Interviewer: The target is a DUF6924 domain-containing protein from Streptomyces: MNALPAVVGRDEFDALVVRTDYHDDVSWRAVTAALAQPWGDRGDGRYAAGLHLLDDPAWAEAGVDDVVAAVRADENLAVVFLADKTTMRTAHHALLAVTTLTREECEDDEDHRRLTEFGRSFRTVPAGVHDIHANLSIGNLGFEEYAAQAHDEPEGIYRIS

The starting nanobody is: EVQLVESGGGLVQPGRSLTLSCAASGFTSSSLAEGWYRQAPGKQRELVAAIAGGLLYYADSVKGRFTISRDNAKNSIYLQMNSLRPEDTALYYCARGRGKYFALFNRYWGQGTQVTVSS

Folding the sequences together gives this model.
Amino acid sequence: MNALPAVVGRDEFDALVVRTDYHDDVSWRAVTAALAQPWGDRGDGRYAAGLHLLDDPAWAEAGVDDVVAAVRADENLAVVFLADKTTMRTAHHALLAVTTLTREECEDDEDHRRLTEFGRSFRTVPAGVHDIHANLSIGNLGFEEYAAQAHDEPEGIYRIS
Amino acid sequence: EVQLVESGGGLVQPGRSLTLSCAASGFTSSSLAEGWYRQAPGKQRELVAAIAGGLLYYADSVKGRFTISRDNAKNSIYLQMNSLRPEDTALYYCARGRGKYFALFNRYWGQGTQVTVSS
């Protein structure tokens, strides 16, 4: 926790992507280009969503638990996305979506078991980042519903289309 | 006490418009996600439109026809529904909450307002 810098400058409903692999800037640029695509219909631009990218080598090699601990006090951040070594190495550039909720923040053991039924993390293509973040932030879908969908997809990766 | 009160529903002919309102009271937090959801008989509740900070979202079925808006001074959100179709017939709910907890616990719902679109 003290080894990771504070997250500064994030608007309270922006999605958060944390870069943890710093060995391949070409792949990272491809990931950021994919993340910059408009979410939803490209009509009047109302569907563009905010995204906060943490591109700071201080986060290099940060583990899932360390990242979650660093951001979990944020009451508007239900999920964090790691752009890790796997993200850089795969053609789909799938990010690791991780719930920021802990057992202590769930109503009871049953609620926590439901949240984590398919794990506390799952992979998503970059196009899924805004969809997952927005729907969790507004209570339309739960983390476990996305994790279940990823579980049922080829390669275990959530794809919006 | 936290309350959400929807209004503005009714029976309308296809192609007409309605404006739904959701008035909120009793909230102590300034950072809230807000949305309009609907549930038709025999179907799951679905998100229609949402607003959270700079985030705006519309379901594909309503894009270009529905507009969500917020009036911070009145602590209210609205759903302008234009070019209504029979498929828009549903009980419409507003909801609010903090983003982290809102998805897991879904703590604040209104009672809903019925929209019926038929000829």

Designer: All the structures and binding effects here are predictions, and none is a measurement.

Interviewer: Numbering each chain sequentially, the first step changes the binder's S to T at position 31. What happens?

Designer: S31, in the CDR1 loop, hydrogen bonds to target E12. Predicted affinity stays about level, so the starting design remains the incumbent. Threonine only brushes target E12, F13 and N76, which suggests that the serine's bond contributes little.

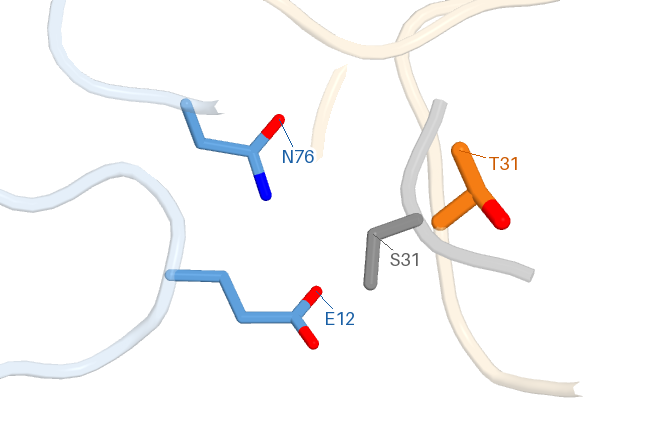
S to T at position 31, with the old side chain gray, the new one orange, and target E12 and N76 blue. The close-ups each come from a single predicted structure, whose polar contacts are dashed; some don't hold up in repeat predictions, and the text doesn't count them.

Interviewer: What about K to V at position 100?

Designer: This CDR3 lysine lies against target E75, L77, A78, T100 and L101. It also makes a salt bridge to target E105 and hydrogen bonds to the backbones of R72 and E75. Predicted affinity falls, and lysine stays. The variant cannot be placed reliably, but a short, uncharged valine probably lacks the reach and charge this site favors.

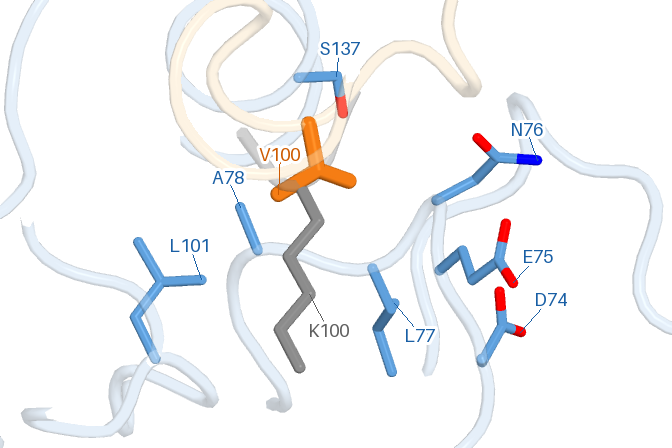
K to V at position 100, with target E75, L77, A78 and L101.

Interviewer: And L to I at position 104?

Designer: L104, in CDR3, rests on target L101. There is no real change in predicted affinity, and the incumbent stands. Isoleucine keeps the contact, so either hydrophobic shape seems to serve.

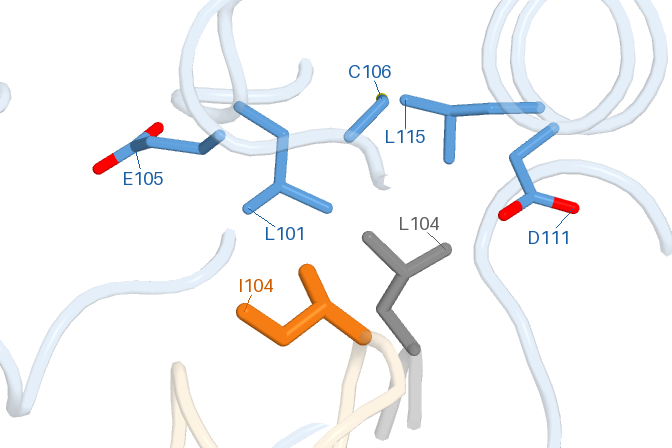
L to I at position 104, with target L101, E105 and D111.

Interviewer: How does L to I at position 55 fare alongside A to Y at position 103?

Designer: L55, in CDR2, contacts target A134, while A103, in CDR3, hardly reaches target L136. Predicted affinity rises, making this the incumbent. I55 touches target A49, A134 and I138, and Y103 covers target G139, L141 and G142. Binder K100 also gains contact with target N76, and binder Y101 hydrogen bonds to target E105. Broader packing probably helps, though neither mutation can be credited alone.

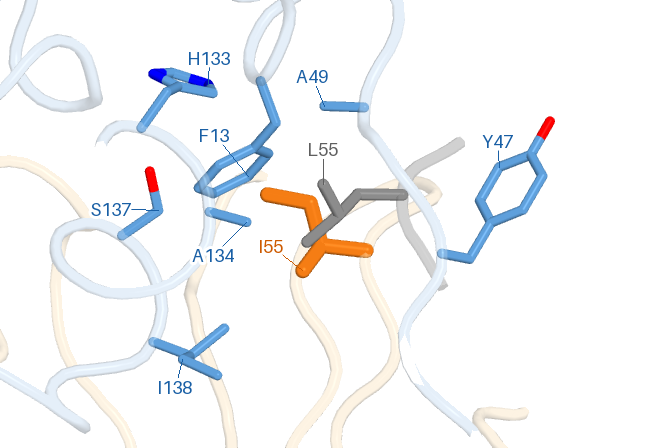
L to I at position 55, with target A49, A134 and I138.

Interviewer: Next come F to G at position 102 and L to N at position 104.

Designer: These CDR3 residues sit against target I138 and L101, respectively. Predicted affinity falls steeply, and neither mutation is kept. No dependable complex emerges. Losing hydrophobic side chains may be the cause, and glycine could also loosen the loop.

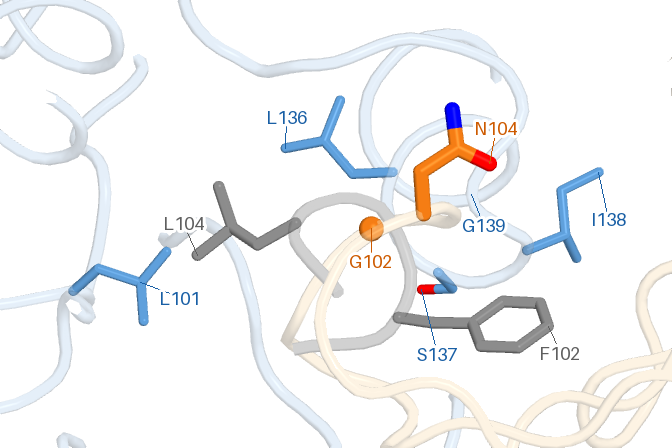
F to G at position 102 and L to N at position 104, laid onto the earlier design's pose, with target L101 and I138.

Interviewer: What of G to M at position 53 with Y to S at position 58?

Designer: Both are in CDR2, where G53 grazes target F13 and Y58 skims target D44 and G45. The pair brings a large fall in predicted affinity and is set aside. The variant's placement is uncertain, and such faint original contacts don't explain the loss.

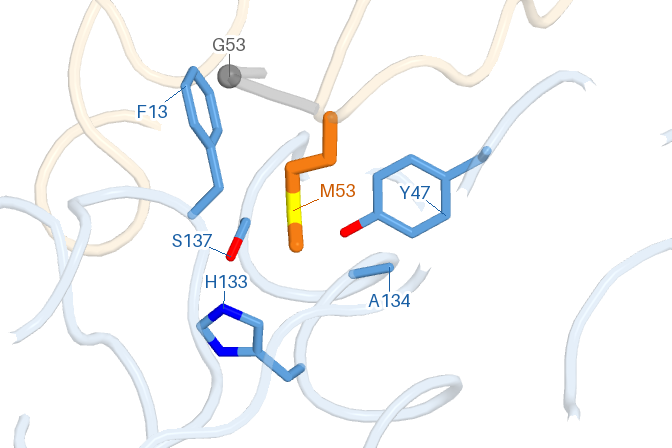
G to M at position 53, with target F13, Y47 and A134.

Interviewer: This step combines A to G at position 52, R to Q at position 98 and K to R at position 100.

Designer: A52, in CDR2, touches target F13. In CDR3, R98 forms a salt bridge with target E75, and K100 holds its network around target R72, E75 and E105. Predicted affinity falls sharply, leaving the incumbent in place. There is no trustworthy pose to inspect. Arginine's broader tip may fit poorly where lysine sits, but the other mutations could equally be responsible.

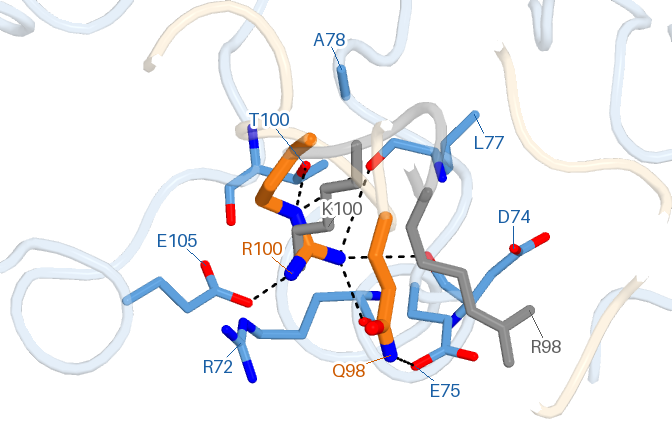
K to R at position 100 and R to Q at position 98, with target R72, E75 and E105.

Interviewer: What does R to F at position 98 do alone?

Designer: R98 both lies against target E75 and pairs with its charge. With phenylalanine, predicted affinity rises, and the variant becomes the incumbent. The ring still rests on E75, without a salt bridge. That charge pair appears dispensable here, although the contacts don't account for the gain.

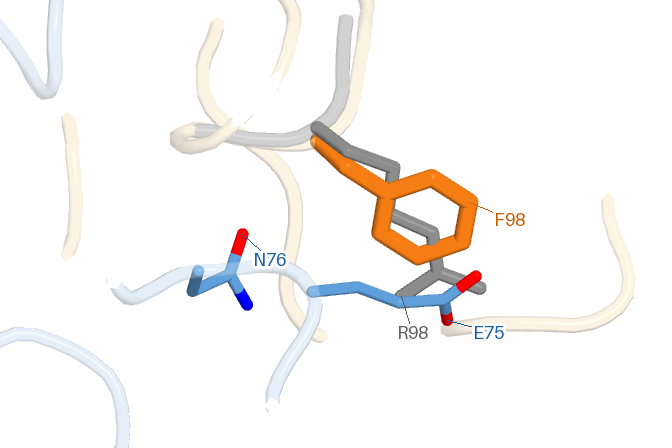
R to F at position 98, with target E75 and N76.

Interviewer: And A to S at position 33 with K to W at position 100?

Designer: A33, in CDR1, lightly touches target F13 and S137. K100 keeps its network, now including a hydrogen bond to the backbone of target T100. Predicted affinity falls a long way, so both mutations are dropped. No reliable pose results. As with valine, losing lysine's charge is a plausible cause, here compounded by bulk, but the serine's share is unknown.

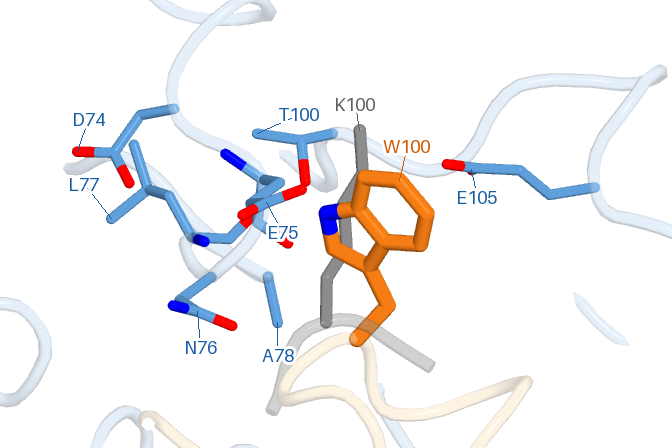
K to W at position 100, with target E75, T100 and E105.

Interviewer: How about L to W at position 32?

Designer: L32, in CDR1, makes only glancing contact with target F13. Predicted affinity rises, and W32 joins the incumbent. Tryptophan touches F13 just as faintly, so the contacts offer no explanation. It might support the loop's shape.

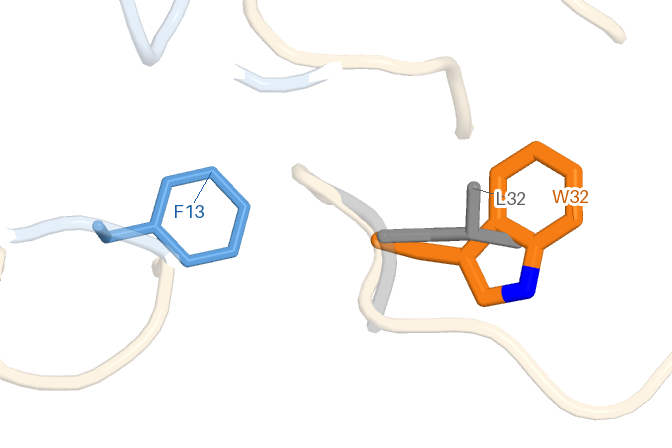
L to W at position 32, with target F13.

Interviewer: Now take G to S at position 54, F to R at position 98 and Y to R at position 103.

Designer: G54, in CDR2, scarcely meets target Y47 and A48. F98 rests on target E75, while Y103 covers target G139, L141 and G142 and hydrogen bonds to E145. Together they give a rise in predicted affinity, and all are carried forward.

S54 makes a backbone hydrogen bond to target R42, and R98 regains its salt bridge with target E75. R103 lies over target G139 and G142 and pairs with E144. Binder L56, K100 and Y101 gain contacts with target R42, N76 and E75, respectively, while binder I55 loses target A49. Positive charge plausibly suits this acidic surface, but the step doesn't show that arginine itself beats phenylalanine at 98.

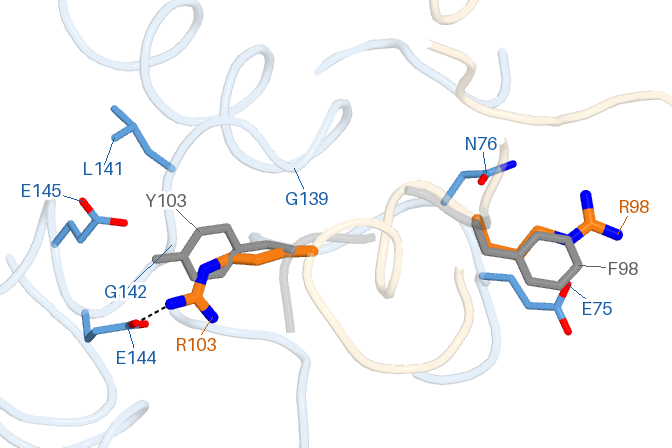
Y to R at position 103 and F to R at position 98, with target E75, G139, G142 and E144.

Interviewer: What follows from G to R at position 99 with L to I at position 104?

Designer: The backbone of G99, in CDR3, hydrogen bonds to target E75 and N76, and L104 touches target L101. Predicted affinity falls, so the incumbent holds. R99 pairs with target E12, contacts F13 and bonds to N76, but the backbone bond to E75 is gone, and I104 has no lasting contact. Among other shifts, binder A33 loses target F13, and binder S54 loses target R42. Since isoleucine is tolerated earlier, arginine may be disturbing the fit, though it isn't isolated here.

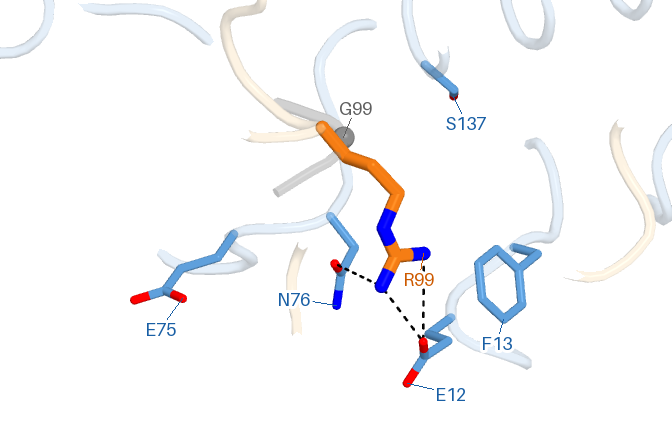
G to R at position 99, with target E12, F13, E75 and N76.

Interviewer: And F to K at position 105?

Designer: Binder F105, in CDR3, lies along target E105, C106 and E107. Predicted affinity is essentially unchanged, and phenylalanine stays. Lysine finds no stable partner, while binder R103 trades target G139 for L101, L115 and a salt bridge with D111. Those gains may offset the losses, which include contacts from binder K100 and Y101.

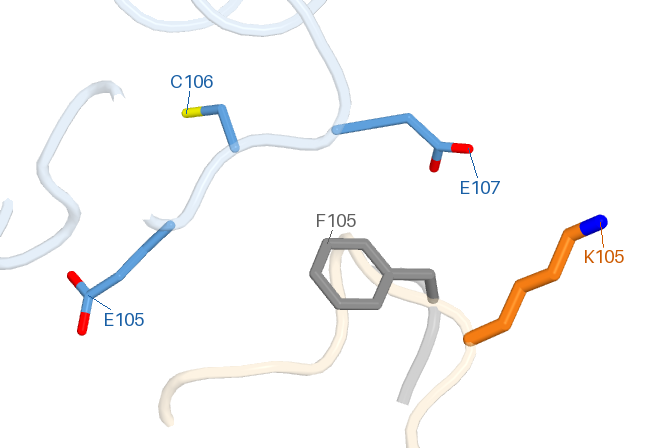
F to K at position 105, with target E105, C106 and E107.

Interviewer: What happens with Y to F at position 57?

Designer: Y57, in CDR2, leans on target I138 and N140. Predicted affinity holds roughly steady, and the incumbent is retained. Phenylalanine preserves both contacts, so the hydroxyl seems unnecessary. Binder S54 and L56 lose target R42 at little apparent cost.

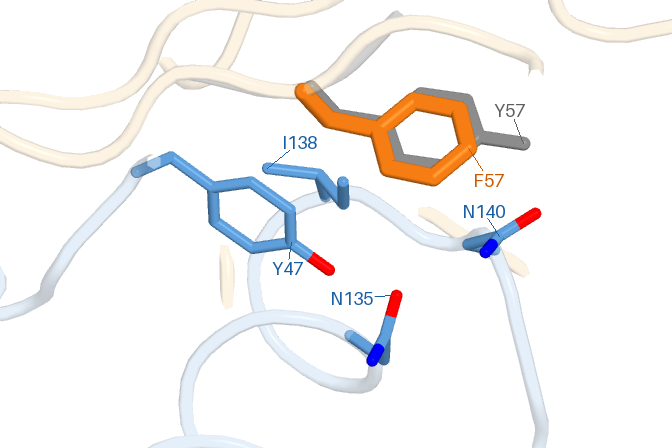
Y to F at position 57, with target I138 and N140.

Interviewer: And Y to E at position 57?

Designer: This replaces the same ring on target I138 and N140. Here predicted affinity falls, so tyrosine remains. Glutamate keeps only I138, and the binder also loses contacts with target R42 and G139. Phenylalanine loses R42 too, so the likelier causes are the missing ring and a negative charge facing an acidic target.

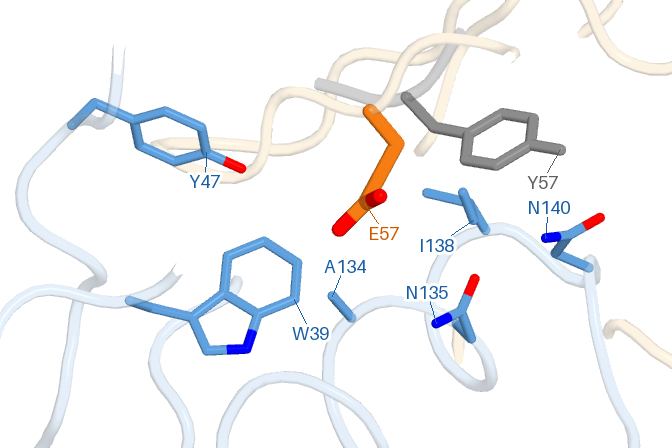
Y to E at position 57, with target Y47, I138 and N140.

Interviewer: How does A to M at position 33 fare?

Designer: In the incumbent, A33 sits against target F13. Predicted affinity falls, and alanine is kept. Methionine reaches target F13 and S137, but binder R103 leaves target G139 and G142 for D111, and binder L104 loses target L101. The extra bulk may displace CDR3.

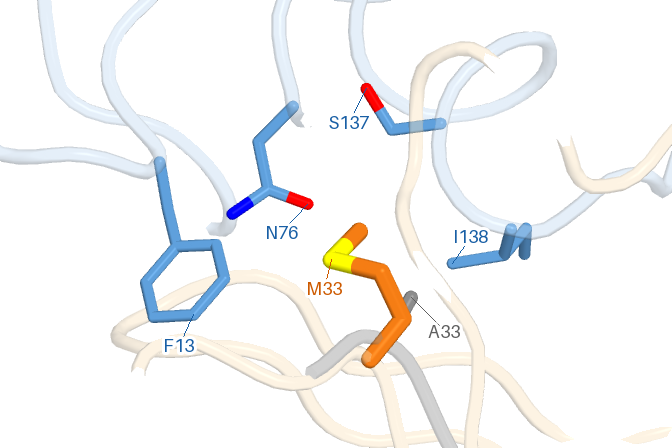
A to M at position 33, with target F13, S137 and I138.

Interviewer: Which design ranks highest overall?

Designer: The incumbent from step eleven: EVQLVESGGGLVQPGRSLTLSCAASGFTSSSWAEGWYRQAPGKQRELVAAIAGSILYYADSVKGRFTISRDNAKNSIYLQMNSLRPEDTALYYCARGRGKYFRLFNRYWGQGTQVTVSS

It differs from the start by W32, S54, I55 and R103. Its predicted affinity is far higher, and its interface is modelled with confidence.

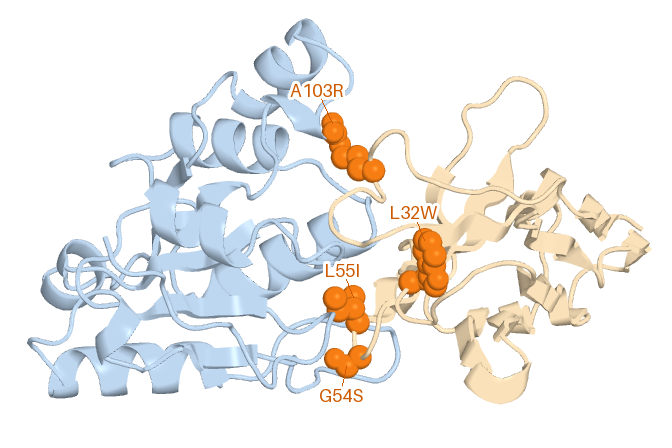
The whole final complex, with the target pale blue, the binder pale orange and side chains that differ from the start as orange spheres.

Interviewer: What does this target want from a binder?

Designer: The predictions favor a CDR3 centered on lysine at 100, reaching target E105 and nearby backbone, beside a glycine at 99 that bonds to target E75 and N76. Hydrophobic residues at 102 and 104 cover target I138 and L101. Position 103 appears to suit a large side chain over target G139 and G142, with arginine also reaching E144, while 98 accepts phenylalanine or arginine.

Elsewhere in the binder, they favor tryptophan at 32, a small residue at 33 and an aromatic ring at 57. S54 and I55 have support only in combination with other mutations. The predictions argue against replacing K100, adding bulk at 33 or putting an acid at 57. Less certainly, because those mutations come in groups, they also discourage enlarging G53 or G99 and stripping the hydrophobic side chains from 102 and 104.